User: The target is a DUF4157 domain-containing protein from Bacteroidota.

Target sequence: MLTKINIKEDTFIAKIAARNLKQSKMAITIGNTIYLYNVSKQDFLSDNHWLCHELKHVQQFQEYGYFNFIFKYLWESLQKGYYNNRFEIEARNAKTDFELLNKFHIN

Starting nanobody, numbered sequentially rather than by an antibody scheme: QVQLQESGGGLVQAGGSLRLSCAASGYSISDYIMAWYRQAPGKEREFVAAIRWGGSTNYADSVKGRFTISRDNAKNTVYLQMNSLKPEDTAVYYCAAIYARGFILTYYWGQGTQVTVSS

This is the structural model for those sequences.
């Protein structure tokens, strides 16, 4: 059974993330839910590179477990910052891994 | 808002010890991740140590075994005990209060305190 992905538009948590990272648009993945700000679900889903980036984060949640991944991610960010966080590097490298699109069912 | 004031910096001989303090006002440090960062001349600010509200700690590899971060919630103060100091520890040391919401980190910085380690 493929993991189901939920996408939520106009979310407060993604708005906060956008402010913190000084971005006009934002997607933030928690568990199997992708929270959007200032981008429609349709526009997000049409951007395969961005979608694959977020799906890699879904895989990281699956690999490490929900809370364990959050704590590992936070320690990486404290030590190396957002851009050099190993989990963000992994997700950026996954932008062209289009096999990810076949591993999930997107609601 | 959140205000942080570091103290305890100074000049010390290699092998010596120094204790930095970071007094917070405008909020309780018990709600934040408290951390120390440092910046040497011509280098980027780097992570030194952090302590979470639950007491768990994390250290940069270069300071493990020599530095200890601690907090006193009653005094609203965070400390960095620095032992076995080396010339490469010379830097401005910054206290940070870090508010975490999920993956989002908001940093509040102190003014910094100079630590100089002579050989």
């Amino acid at each position: 059974m493929l993991t189901k992905i939920n996408i939520k538009e106009d979310t407060f948590i993604a708005k906060i993330a956008a402010r913190n990272l000084k971005q006009s648009k934002m997607a933030i993945t928690i568990g199997n839910t992708i929270y959007l700000y200032n981008v429609s679900k349709q526009d997000f889903l049409s951007d395969n590179h961005w979608l694959c980036h977020e799906l890699k984060h879904v895989q990281q949640f699956q690999e490490y477990g929900y809370f364990n991944f959050i704590f590992k991610y936070l320690w990486e960010s404290l030590q190396k910052g957002y851009y050099n966080n190993r989990f963000e590097i992994e997700a950026r490298n996954a932008k062209t891994d289009f096999e990810l699109l076949n591993k999930f069912h997107i609601n | 808002q959140v205000q942080l004031q570091e103290s305890g910096g100074g000049l010390v001989q290699a092998g010596g010890s120094l204790r930095l303090s970071c007094a917070a006002s405008g909020y309780s440090i018990s709600d934040y991740i408290m951390a120390w960062y440092r910046q040497a001349p011509g280098k980027e600010r780097e992570f030194v140590a952090a302590i979470r509200w639950g007491g768990s700690t994390n250290y940069a590899d270069s300071v493990k075994g020599r530095f200890t971060i601690s907090r006193d919630n009653a005094k609203n103060t965070v400390y960095l005990q620095m032992n076995s100091l080396k010339p490469e520890d010379t830097a401005v040391y910054y206290c940070a209060a870090i508010y975490a919401r999920g993956f989002i980190l908001t940093y509040y910085w102190g003014q910094g305190t100079q630590v100089t380690v002579s050989s």

Advisor: All structures and binding outcomes here are computed predictions, not measurements.

User: What does I98V, in the binder's CDR3, do?

Advisor: It is predicted to be advantageous, and the mutant becomes the parent sequence. Both side chains rest against target L78, so the contacts alone don't explain the gain.

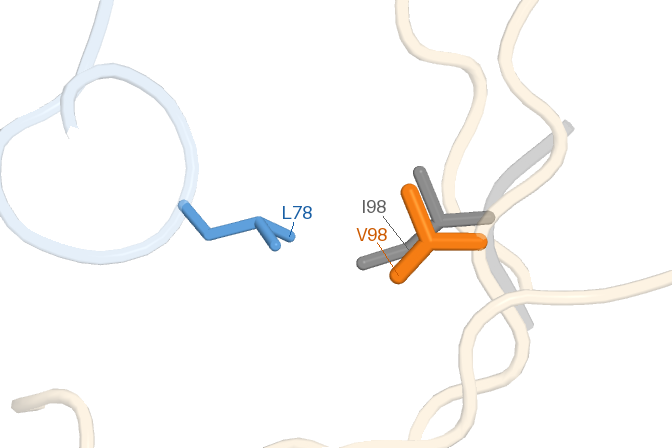
I98V beside target L78, with the old side chain gray, the new one orange and target residues blue. Only one of the repeated predictions is pictured each time, with dashes for its possible hydrogen bonds; a bond that most other predictions lack is treated as absent in the text.

User: What about Y107D, further along CDR3?

Advisor: This mutant scores far below the parent sequence, so Y107 stays. The tyrosine lies against target L78, whereas aspartate leaves no reliably modelled complex. A short, charged side chain is probably a poor partner for leucine.

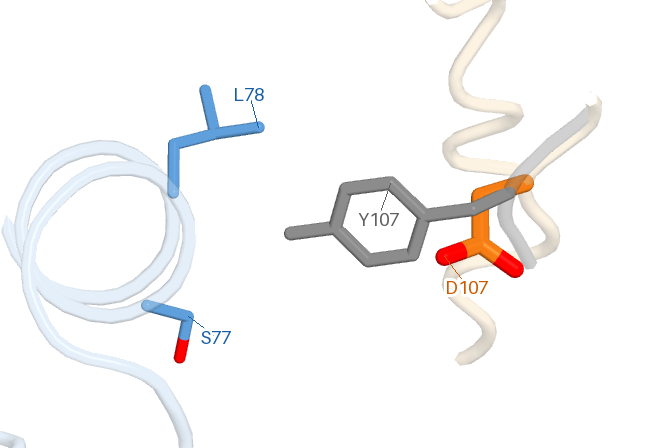
Y107D laid onto the earlier design's pose, with target S77 and L78.

User: And I104D, in the same loop?

Advisor: Predicted affinity is much lower, and the change is dropped. Isoleucine meets I16, A17 and N20 on a target helix. With aspartate the binder's placement is uncertain, plausibly because burying a charge on this largely nonpolar patch is costly.

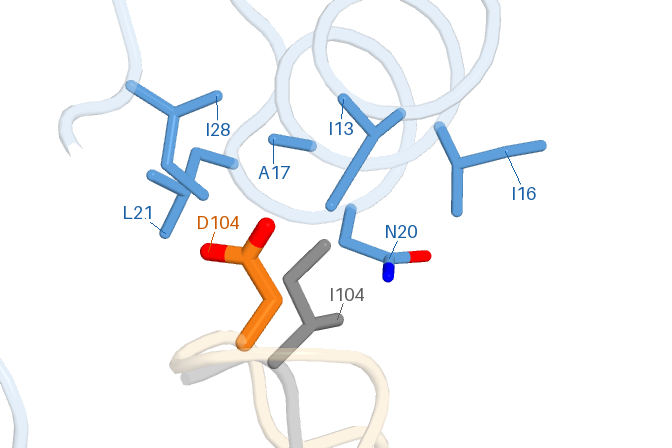
I104D with target I13, I16, A17, N20, L21 and I28.

User: How does R101F in CDR3 fare?

Advisor: It is predicted to be tolerated, without a gain, so R101 remains. Arginine touches target I16. Phenylalanine also reaches target I13, and binder T106 gains a hydrogen bond to target N20, so added contacts need not mean a better design.

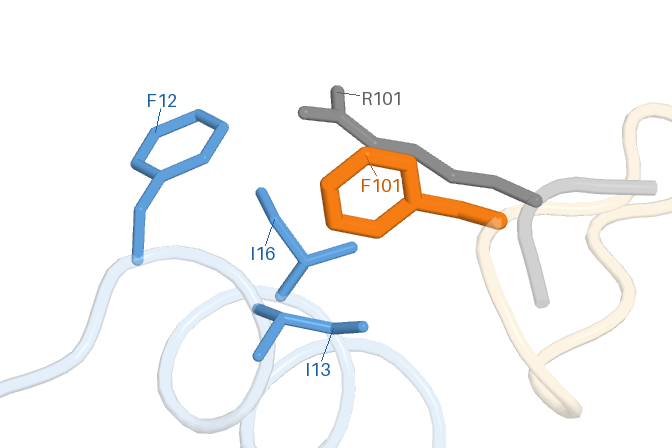
R101F with target F12, I13 and I16.

User: What happens with I104F?

Advisor: It scores about level with the parent sequence, which keeps isoleucine. The ring retains target A17 and N20 and trades I16 for L21, suggesting that this site accepts large hydrophobic groups of different shapes.

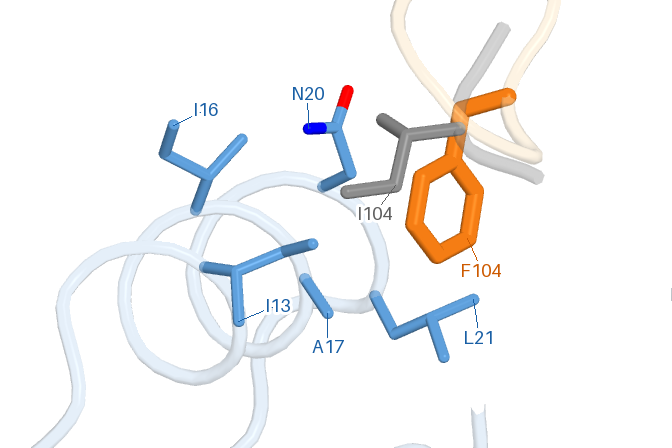
I104F with target I13, I16, A17, N20 and L21.

User: And L105T, next door?

Advisor: This is predicted to be severely damaging, so L105 stays. Leucine nestles against L74, S77 and L78 on another target helix, while the mutant has no dependable binding arrangement. Threonine may be too short and polar to cover that surface.

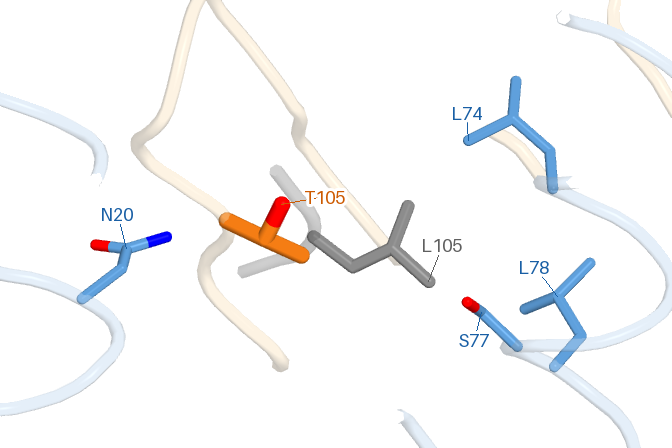
L105T laid onto the earlier design's pose, with target N20, L74, S77 and L78.

User: What does A50V do in CDR2?

Advisor: It scores far below the parent sequence and is discarded. Alanine sits against target W75, and with valine the complex cannot be modelled with confidence. There may be too little room for a branched side chain.

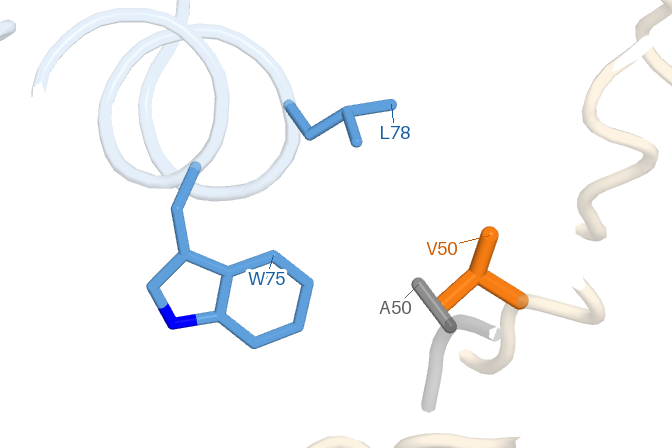
A50V with target W75 and L78.

User: How about I104A, back in CDR3?

Advisor: Predicted affinity is far lower, so isoleucine remains. Its contacts with target I16, A17 and N20 give way to an uncertain placement. Since phenylalanine is tolerated but alanine and aspartate are not, the position appears to need hydrophobic bulk.

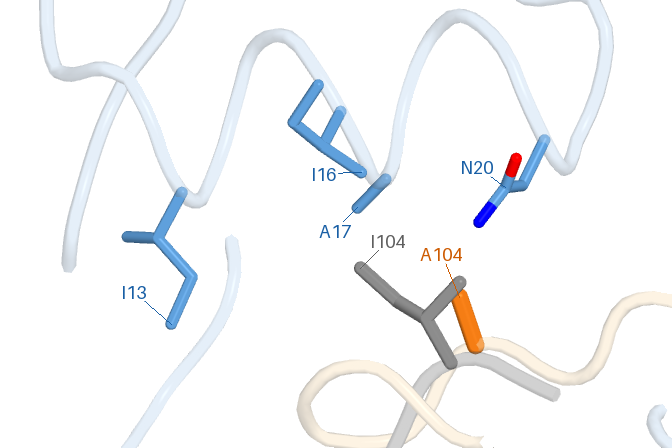
I104A with target I13, I16, A17 and N20.

User: What comes of G102V in that loop?

Advisor: The mutant scores above the parent sequence and replaces it, carrying I98V/G102V. Glycine only grazes target L74, whereas valine reaches target I30 and I70, and binder I104 picks up target I13. Valine likely fills a hydrophobic gap between a strand and a helix.

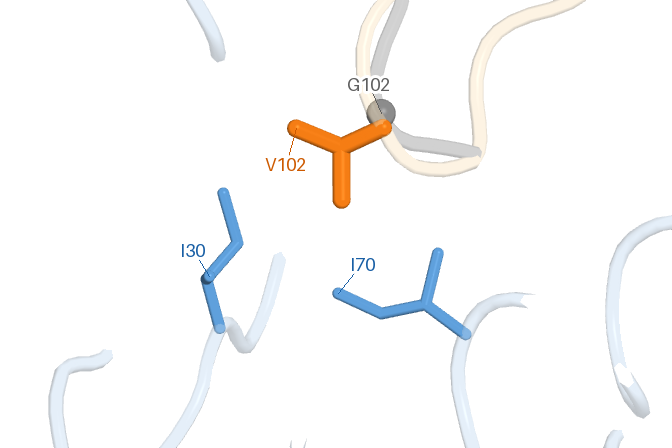
G102V with target I30 and I70.

User: And V102W at the same position?

Advisor: It is predicted to be damaging, so valine is kept. Tryptophan retains target I30 and I70 and adds I13 and Y66. Despite its wider reach, the large ring may fit the space less comfortably.

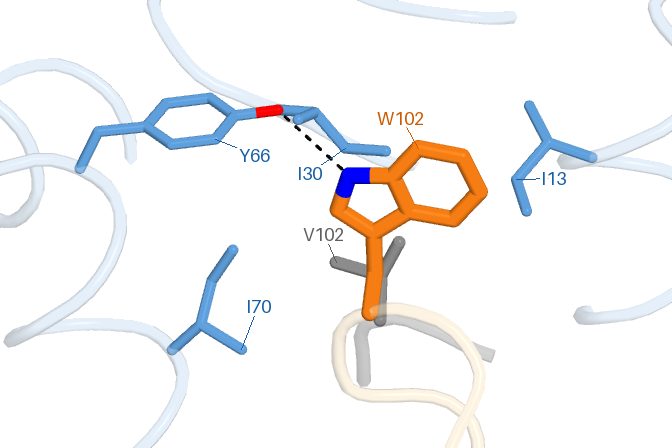
V102W with target I13, I30, Y66 and I70.

User: What about T57Y in CDR2?

Advisor: Predicted affinity is essentially unchanged, and T57 stays. Either residue merely brushes target W75, which suggests a position at the rim of the interface.

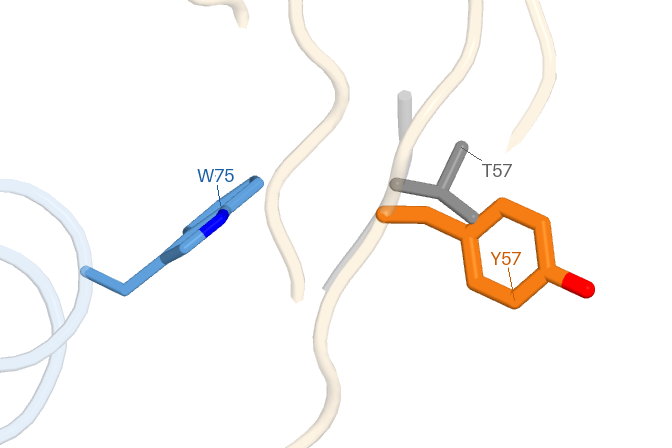
T57Y with target W75.

User: How does R52F, also in CDR2, compare?

Advisor: Predicted affinity is higher, and the parent sequence becomes R52F/I98V/G102V. Arginine lies against target F71 and W75, while phenylalanine meets F71, L74 and L78 in this model. An uncharged ring probably suits that greasy helix face better.

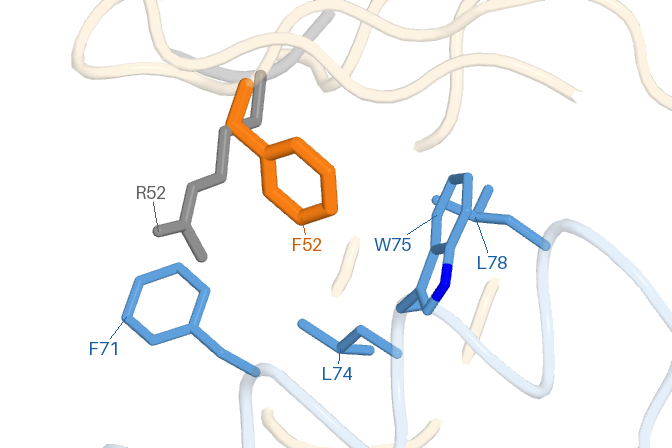
R52F with target F71, L74, W75 and L78.

User: What does Y107A do in CDR3?

Advisor: It is predicted to be highly damaging and is not carried forward. Without the ring that covers target L78, no convincing complex emerges. Alanine is uncharged, so losing the ring may also explain much of the Y107D result.

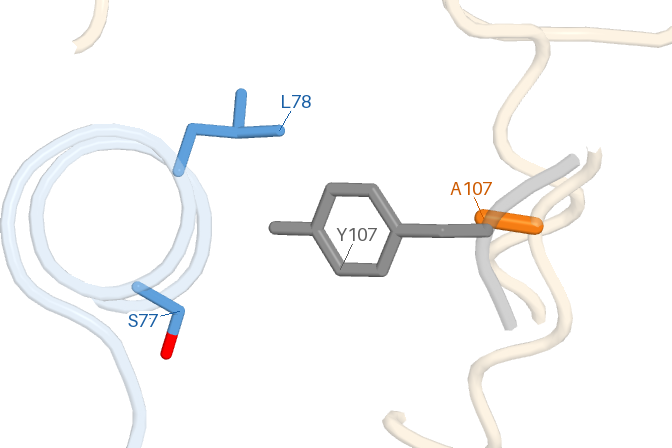
Y107A laid onto the earlier design's pose, with target S77 and L78.

User: And F103Y, in the middle of CDR3?

Advisor: This change is predicted to be advantageous and joins the parent sequence. Both rings contact target F61, I70 and Y73, but tyrosine swaps F69 for L74 and hydrogen-bonds to the backbone of target T29. Elsewhere, binder T106 gains a hydrogen bond to target N20, while binder I104 loses target I16 and N20. The hydroxyl plausibly anchors the ring, though these shifts may contribute too.

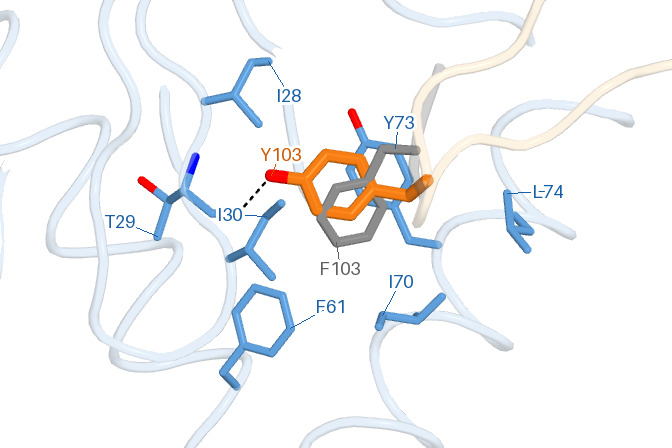
F103Y with target I28, T29, I30, F61, I70, Y73 and L74.

User: What is the effect of Y107M?

Advisor: It scores below the parent sequence, so tyrosine stays. Methionine makes no lasting contact with the target, and both position 107 and binder I33 lose target L78. A flexible hydrophobic chain seems an incomplete substitute for the ring.

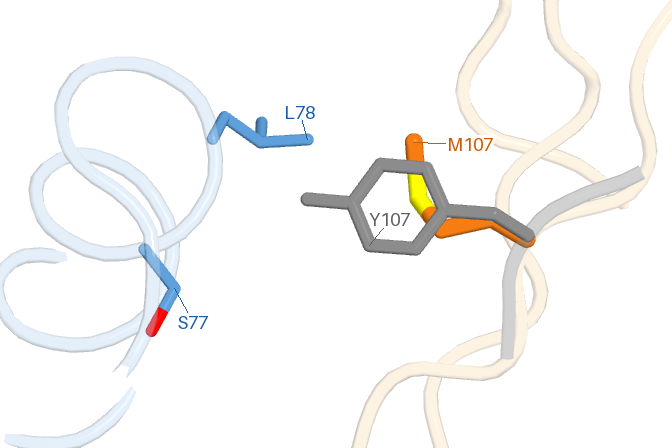
Y107M with target S77 and L78.

User: How about Y103D?

Advisor: Predicted affinity is much lower, and Y103 is retained. Aspartate keeps only target Y73, giving up F61, I70, L74 and the bond to the T29 backbone. It presumably leaves this nonpolar pocket underfilled while bringing a charge into it.

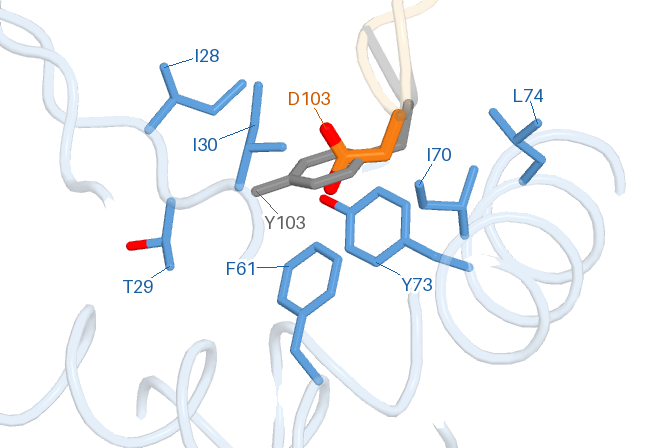
Y103D with target I28, T29, I30, F61, I70, Y73 and L74.

User: What happens with V102G?

Advisor: The return to glycine scores far below the parent sequence, so valine remains. Valine here contacts target I13, I30 and I70, while glycine only skims I70 and L74. This supports the idea that the gap needs filling.

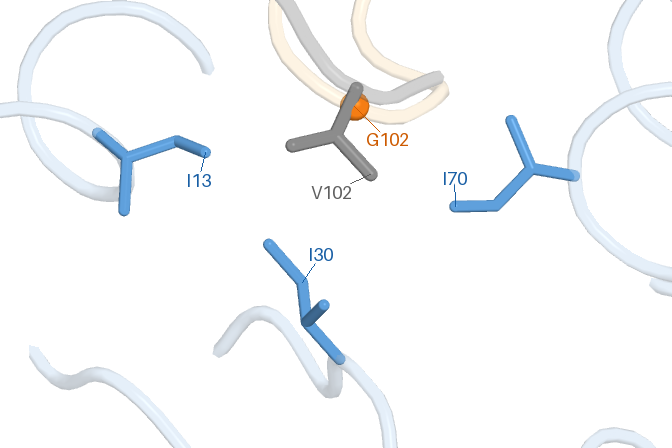
V102G with target I13, I30 and I70.

User: And F52E in CDR2?

Advisor: It is predicted to be damaging and is set aside. In the current parent sequence, phenylalanine spans target F71, L74, W75 and L78. Glutamate holds only W75, probably because a carboxylate is ill suited to so hydrophobic a surface.

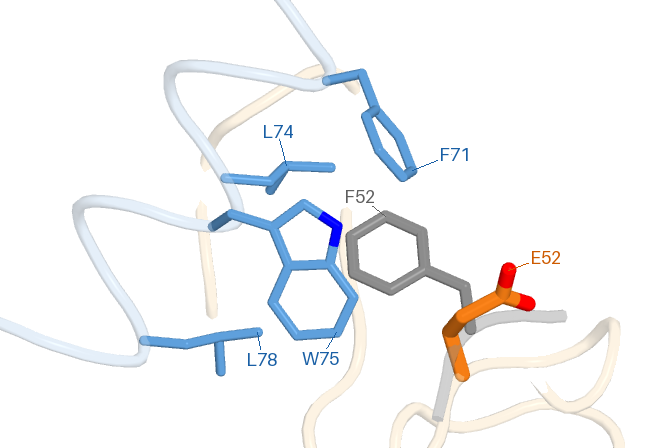
F52E with target F71, L74, W75 and L78.

User: Which design comes out best overall?

Advisor: R52F/I98V/G102V/F103Y, which scores far above the starting nanobody and has a confidently predicted interface.

Its sequence: QVQLQESGGGLVQAGGSLRLSCAASGYSISDYIMAWYRQAPGKEREFVAAIFWGGSTNYADSVKGRFTISRDNAKNTVYLQMNSLKPEDTAVYYCAAVYARVYILTYYWGQGTQVTVSS

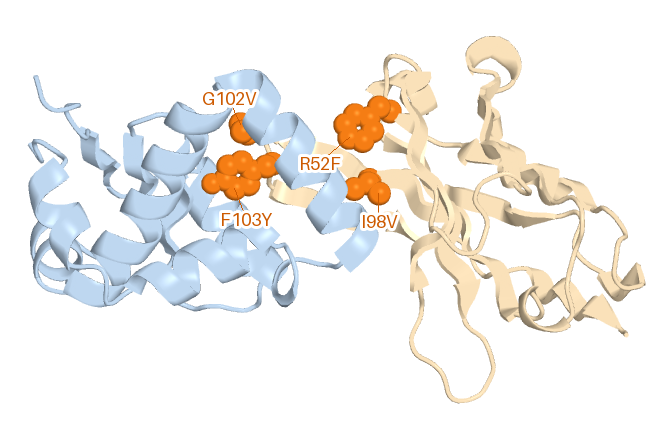
The whole final complex, with the target pale blue, the binder pale orange and the R52F/I98V/G102V/F103Y side chains as orange spheres.

User: What does this target want from a binder?

Advisor: The predictions favor well-fitted hydrophobic side chains, supported by a few hydrogen bonds. CDR3 carries much of the interface. It does best with a compact valine at 102, a tyrosine at 103 that reaches the target T29 backbone, a large hydrophobe at 104 and leucine at 105. Valine at 98 and tyrosine at 107 are favored against target L78.

In CDR2, the predictions favor a small alanine at 50 beside target W75 and phenylalanine at 52 along the same helix. Binder I33, Y37 and F47 also gather around target L78, and binder T106 bonds to target N20, though no mutant tests these positions.

The changes to avoid, by these predictions, are acidic residues at 52, 103, 104 or 107, shrinking 102, 104 or 105, removing the ring at 107, and adding too much bulk at 50 or 102.